Editing a nanobody against a DUF429 domain-containing protein

The target is a DUF429 domain-containing protein from Pontibacter.

Target sequence: MDDTHMGIDFGAKLAGTTAVAMVRDGALRLWQSEKGKDADSWLLYLIAELQPKVIFLDAPLSLPKVYAREAFTTASDFFYRQADREVQAMSPMFIGGLTARAIKLRTQLAAQGIAVLETYPSQANRLLFPHLQGYKKSLAALPTYAGALQGLLSCPLPIPPANWHQVDAILAWNSSYRHLHHQAILYGDPKEGVVIV

Starting nanobody, numbered sequentially along the chain: EVQLQASGGGFVQPGGSLRLSCAASGSTDGIDAIGWFRQAPGKEREFVSAIGWRGSNYSYYADSVKGRFTISRDNSKNTVYLQMNSLRAEDTATYYCAPGEDAKDPNDFDYWGQGTQVTVSS

The two are predicted to dock like this:
């Protein structure tokens, strides 16, 4: 059943921009953190309540391989992973605090038997909606995207996304759906970390 | 609760210099890094340079600006600077600054202020 996986758009700790999508009672539900409150604590509470088995997280879960323990790697990119360049994502080093929080979250959840995999909703948008305009450019495009999502998703979406963070959470959820149904595309070098869409 | 305001743009001839400022106000406790981005008309927003906000003395540059641009900070003024030397026509763009945690997708409009226009024209 498609109620065991969760999509997360992982935002800055206090920005109120962390959004979650997961199926409950046969429909895709959305949650979002509150501005000014610790999104990591809120997210851990929500995960404990909803008990996903697999999470697709929109945040870096690895570093460029030059930072591997082996001091003699031939890799020379200190800023980007191969996956970042393939999906046009920002460097995990620039967004460093978010990267650190994401890796910490995965480590904590792994101890509970919950798998956390990396995804990137902007790449999902390019694959799924190549003919739509306005993704993350303004709220004016949001109703068009809400309609497109209603037609794409394998389950009902009874409440349309209120912002792009919720759209990204839905796209992260859809990537977890695709992964579980053997439809996902992997980007990057497995030895460095991959983005799954 | 942090606000970043970019300023210092202007009109300059090729080979000239400008210094941009990114002033932070509000709470900066959650910021690890501040980055500069730019967007030319009809193009995607692209990364320019980043600097660690506290304690960390790191900086990064896109290949297209390396050697010409220098990023720096003044912690007493809560301000990051981008010194742009040897300017070229292709540096013409609106320049934005953003905290690292808010900029994981450079095209996400929610975290970007008005920016400051840099025009390099012969």

All structures and binding effects described here are computed, not measured.

Trial 1, G52L+S56G, is predicted to weaken affinity for the target. Neither Gly52 nor Ser56, both in the binder's CDR2, has a steady contact to lose, yet the variant cannot be placed reliably on the target. The contacts do not explain this, though moving a glycine may change the loop's shape. The starting design remains the template, the best design so far.

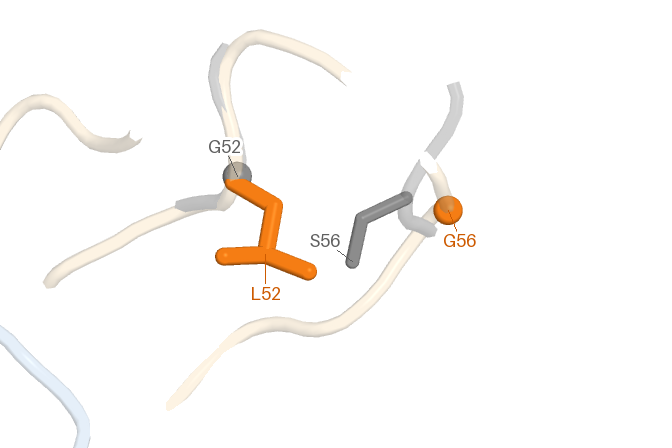
G52L+S56G laid onto the template's pose, with no target residue near enough to draw; close-ups show old side chains in gray, new ones in orange and target residues in blue. Here and below, any dashes link polar atoms that lie close in one sampled model; a bond that most other predictions lack is treated as absent in the text.

With A33F+E101M+K104Y, trial 2, predicted binding weakens greatly. In the template, Ala33 of CDR1 rests against target Phe94, and Glu101 of CDR3 forms a salt bridge with target Arg101. Binder Lys104 pairs with the target's Asp9 and Asp58 and lies along its Ile95 and Leu98. The variant has no dependable pose. Removing both charges and enlarging the alanine could each do harm, but their effects cannot be separated.

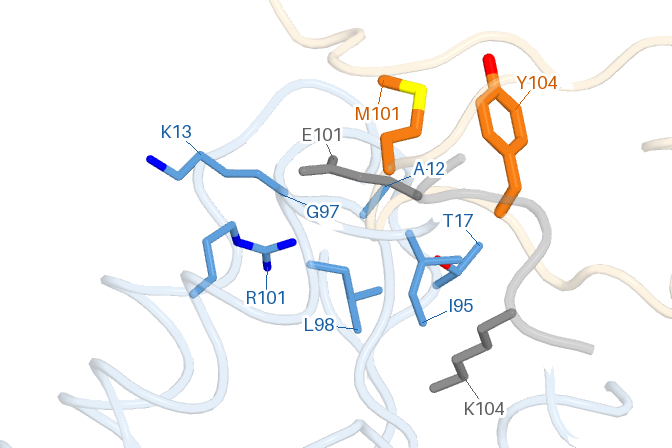
K104Y and E101M laid onto the template's pose, near target Ala12, Ile95, Leu98 and Arg101.

Trial 3, Y58F+Y111F, is a predicted improvement on the template. Each edit removes a hydroxyl from an aromatic ring. In CDR2, binder Tyr58 grazes target Met93 and Phe94, whereas Phe58 grazes Phe79 and Met93. In CDR3, residue 111 trades light contact with target Ala15 and Thr17 for light contact with His165. A less polar ring may suit the hydrophobic surface facing position 58, although such faint contacts explain little. Both edits enter the template.

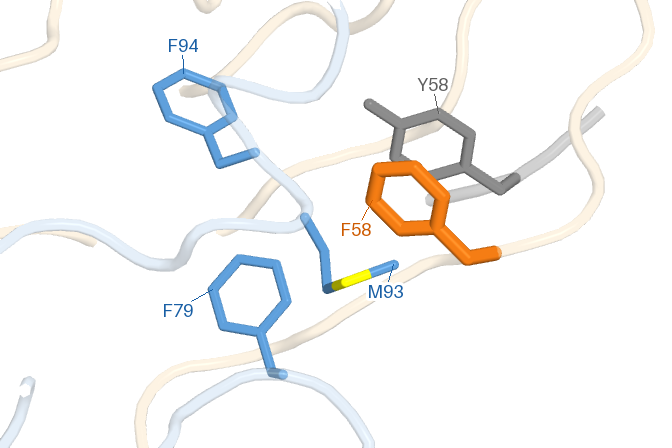
Y58F beside target Phe79, Met93 and Phe94.

In trial 4, A33L+F109K is predicted to strongly disfavor complex formation. The template's Ala33 touches target Phe94, and its Phe109, in CDR3, lies against target Lys137. The variant's position is uncertain. Leucine may crowd Phe94, while the new lysine would bring positive charge to a stretch of target already bearing Lys136 and Lys137.

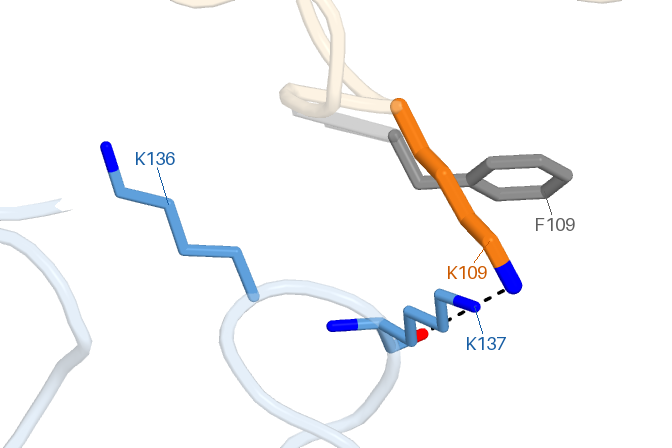
F109K beside target Lys136 and Lys137.

Trial 5, K104R+P106S+F109W, comes out as a loss for predicted binding. Binder Arg104 keeps the salt bridge to target Asp58, exchanges Asp9 for Glu118, and lies against Ala59, Pro60, Ile95 and Tyr120, close to the like charge of Arg81. Further along CDR3, Ser106 loses the proline's contact with target Met90, and Trp109 loses the phenylalanine's contact with Lys137. These losses may outweigh anything the arginine adds.

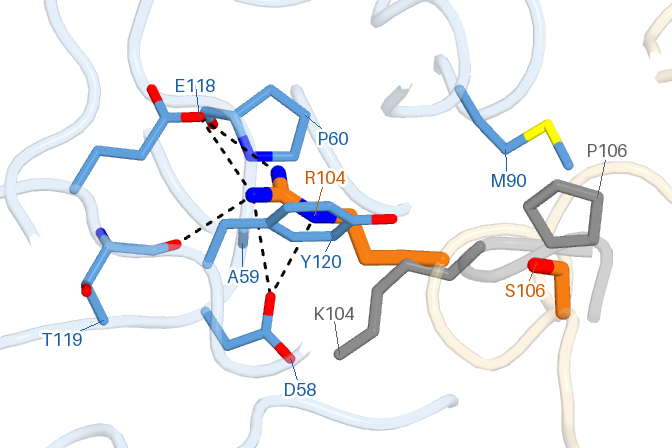
K104R and P106S among target Asp58, Met90, Glu118 and Tyr120.

For the A33Q+G100I+F111H variant of trial 6, expected binding is much weaker than the template's. In CDR3, Ile100 presses on target Phe94 and Ile95, which the glycine only skims. However, Gln33 merely brushes Phe94, and binder Phe37 and Ala50 lose that ring as Phe47 and Tyr60 take it up. Phe47 also leaves target Phe79. His111 stays peripheral, and binder Glu44 gains a salt bridge to target Arg126. The added bulk seems to shift the fit around Phe94, showing that new contacts need not make a better interface.

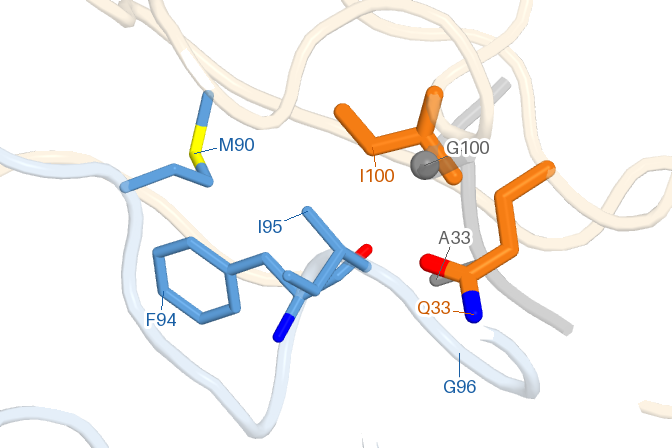
G100I and A33Q near target Met90, Phe94, Ile95 and Gly96.

Trial 7, P106Y+F109P, is predicted to lower affinity sharply. It replaces the binder residues that lean on target Met90 and Lys137, and no clear binding arrangement emerges. Proline restricts the backbone and cannot donate a backbone hydrogen bond, so relocating it may reshape CDR3.

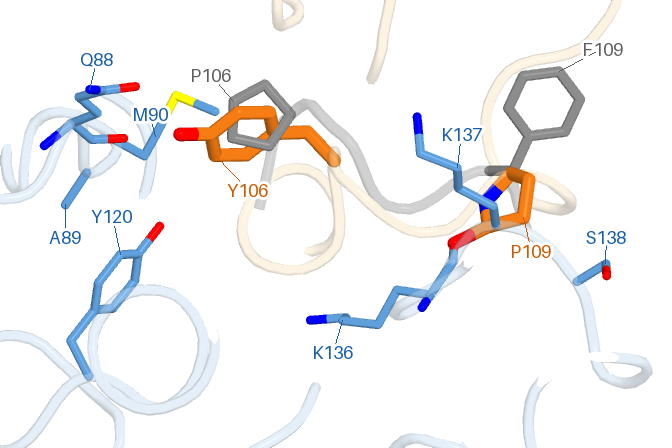
F109P and P106Y near target Met90, Tyr120, Lys136 and Lys137.

With G100W+D108K, trial 8, modelled binding falls steeply. In the template, Gly100 sits just off target Phe94 and Ile95, and Asp108 of CDR3 lies against target Lys136. The variant cannot be positioned with confidence. Tryptophan may not fit in the glycine's place, and lysine at 108 would face a like charge.

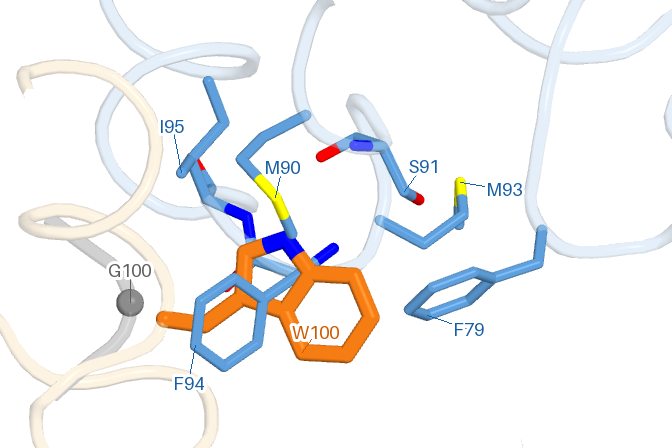
G100W laid onto the template's pose, near target Met90, Met93, Phe94 and Ile95.

Trial 9, G100F+K104D+D105S, is a large predicted regression from the template. Besides enlarging Gly100, it reverses the charge facing target Asp9 and Asp58. It also removes binder Asp105, which hydrogen-bonds to target Ser122 and forms a salt bridge with Lys136. No reliable pose remains, and either crowding or mismatched charge could be responsible.

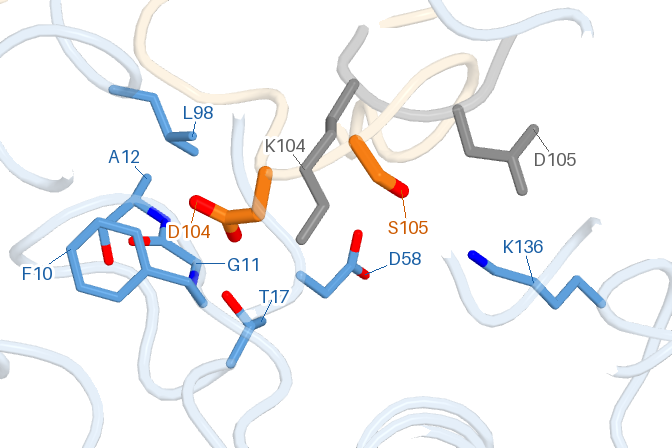
K104D and D105S laid onto the template's pose, near target Asp58, Leu98 and Lys136.

In trial 10, G30S+F111Y likely leaves complex formation about the same, according to the prediction. Binder residue 30, in CDR1, makes no lasting contact in either form, and Tyr111 brushes target Thr17 as well as the His165 that Phe111 grazes. Restoring this hydroxyl at no evident cost hints that Y58F mattered more in trial 3, though G30S could mask an effect. The template is unchanged.

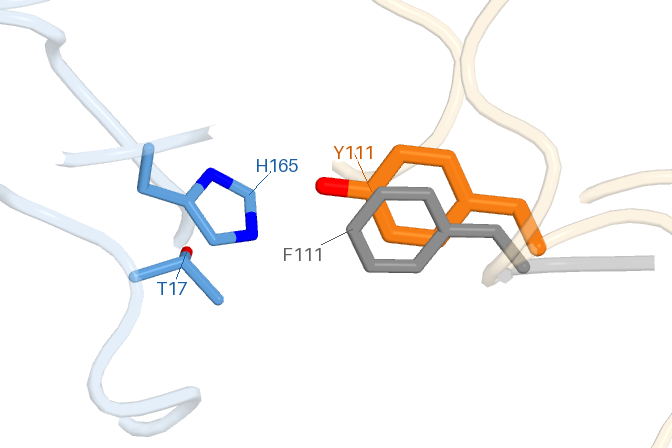
F111Y beside target Thr17 and His165.

Trial 11, F58W+D108Q, amounts to a gain for predicted binding. Binder Trp58 settles against target Phe79, which the smaller phenylalanine only grazes. Gln108 rests on target Lys136 as the aspartate does, so that contact evidently needs no negative charge. The broader aromatic surface is a plausible source of the gain, but neither edit is tested alone. Both are carried forward.

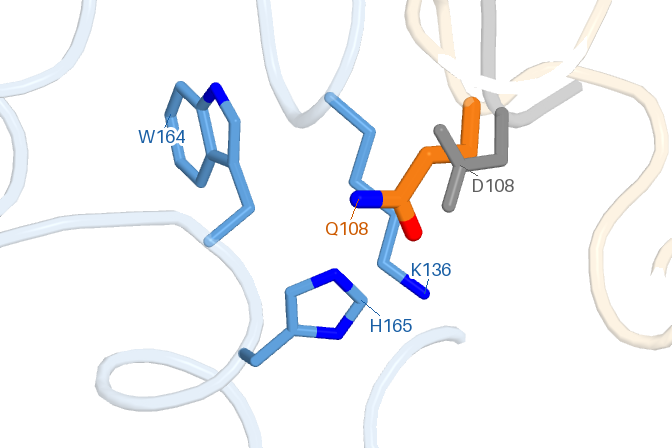
D108Q near target Lys136, Trp164 and His165.

For the G100R+D105Y variant of trial 12, we would expect binding far weaker than the template's. Its placement is unresolved. Arginine would bring bulk and charge beside the hydrophobic target residues Phe94 and Ile95. Tyrosine cannot reproduce the salt bridge from binder Asp105 to target Lys136, and may be too large to keep the hydrogen bond to Ser122.

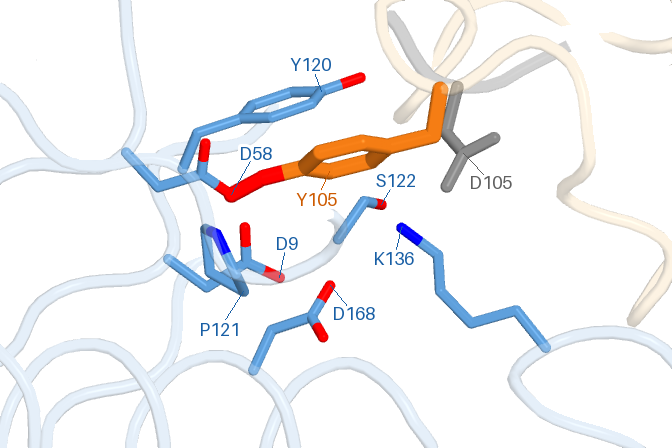
D105Y near target Tyr120, Ser122, Lys136 and Asp168.

Trial 13, D32L+I34Y in CDR1, improves predicted affinity. Binder Asp32 hydrogen-bonds to the backbone of target Gly97, whereas Leu32 lies across Gly96 and Gly97. Glycines leave a helix surface open, and a nonpolar side chain may cover it without the cost of stripping water from a charge. Tyr34, like the isoleucine, has only glancing contact with target Phe94, and its contribution is unknown. Both edits join the template.

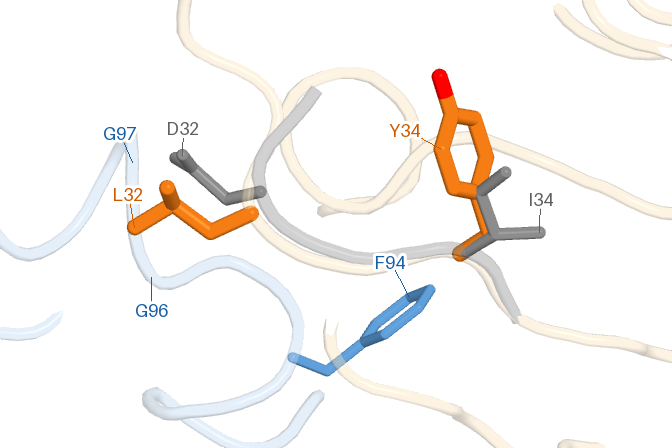
D32L and I34Y near target Phe94, Gly96 and Gly97.

With G100A+F109K, trial 14, predicted binding drops markedly. In this template, Phe109 makes a backbone hydrogen bond with target Lys136 and nestles against the stretch from Lys136 to Leu139 and against Trp164. Lysine seems a poor substitute for the ring there, and even alanine might disturb the backbone at Gly100 beside target Phe94. The variant lacks a trustworthy pose, and either edit could be the cause.

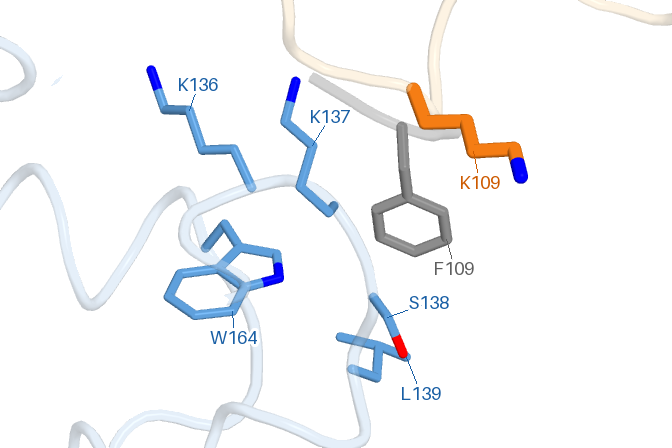
F109K near target Lys136, Lys137, Ser138, Leu139 and Trp164.

Trial 15, L32T+K104Y, is predicted to fall well behind the template. Threonine offers less nonpolar surface than leucine for covering target Gly96 and Gly97. Tyrosine removes the charge with which binder Lys104 pairs with target Asp9 and Asp58. As in trial 2, which shares K104Y, the pose becomes uncertain, consistent with a need for positive charge in this region.

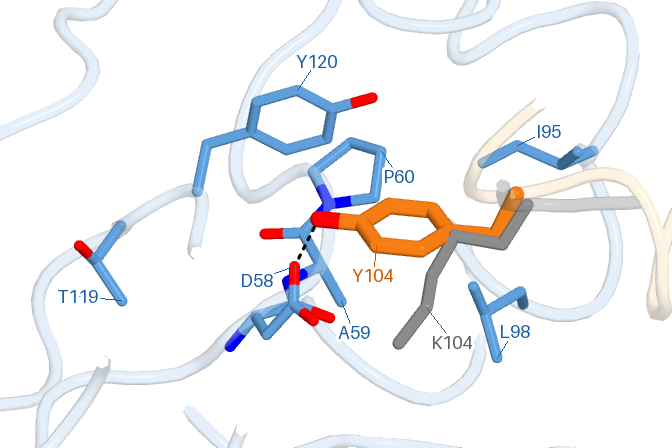
K104Y near target Asp58, Ile95, Leu98 and Tyr120.

In trial 16, D102A+A103R+D105E is predicted to favor complex formation. Binder Ala103 touches target Phe94, but Arg103 reaches Asp58 and Glu118 and forms salt bridges with both. It also hydrogen-bonds to the backbone of Thr119 and lies against Ala59, Pro60 and Tyr120, despite nearby Arg81. Binder Glu105 keeps the hydrogen bond to target Ser122, adds one to Tyr120, and rests on Tyr135 and Lys136 without the former salt bridge. Ala102 makes only light contacts.

Elsewhere, binder Lys104 leaves target Asp9 for Met90, Ala50 gains Phe79, Phe47 loses Met90, and Glu101 loses its salt bridge to Arg101. Arg103 occupies much the same site as Arg104 in trial 5, so filling that site does not guarantee a gain. The position it comes from and the accompanying edits probably matter. All three edits are kept.

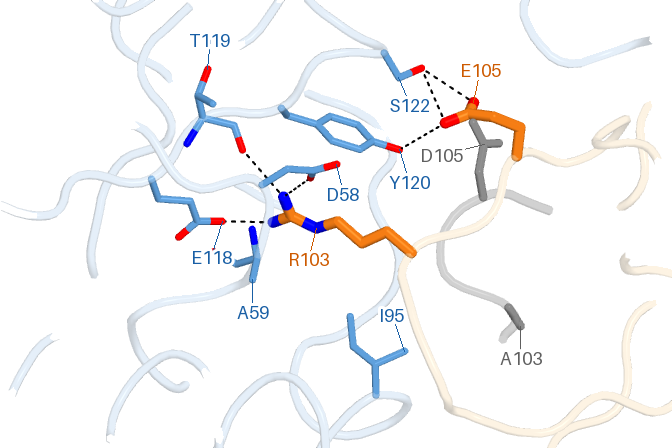
A103R and D105E, with the old binder laid onto the new pose, near target Asp58, Glu118, Tyr120 and Ser122.

The trial 16 variant is the best overall, with a confidently modelled interface and predicted binding far better than at the start. It carries D32L+I34Y+Y58W+D102A+A103R+D105E+D108Q+Y111F.

Final sequence: EVQLQASGGGFVQPGGSLRLSCAASGSTDGILAYGWFRQAPGKEREFVSAIGWRGSNWSYYADSVKGRFTISRDNSKNTVYLQMNSLRAEDTATYYCAPGEARKEPNQFDFWGQGTQVTVSS

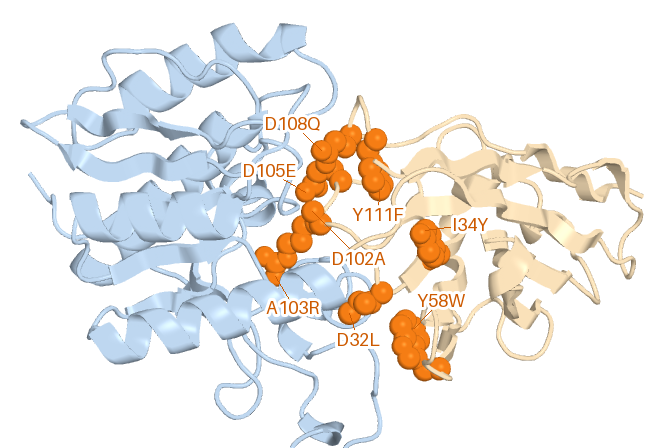
The final complex, with the target in pale blue, the binder in pale orange and side chains that differ from the start as orange spheres.

Against this target, the predictions favor hydrophobic cover for Phe79, Met90, Met93 and Phe94. The binder supplies it through aromatic residues at 37, 47, 58 and 60 and small alanines at 33 and 50, with Leu32 over the target's neighboring glycines. In CDR3, they favor a positive side chain reaching target Asp58, best seen with Arg103, which also reaches Glu118. They also favor an acidic residue at 105 to hydrogen-bond with target Ser122, aspartate or glutamine at 108 against Lys136, and phenylalanine at 109 beside Lys137 and Trp164. Binder positions 30 and 111 appear tolerant of modest changes.

The changes to avoid are enlarging binder Ala33 or Gly100, replacing Pro106 or Phe109, removing the charge from Lys104 or position 105, and placing lysine against the target's Lys136 and Lys137. Each appears only in variants predicted to bind worse, but always alongside other edits, so these cautions remain inferences.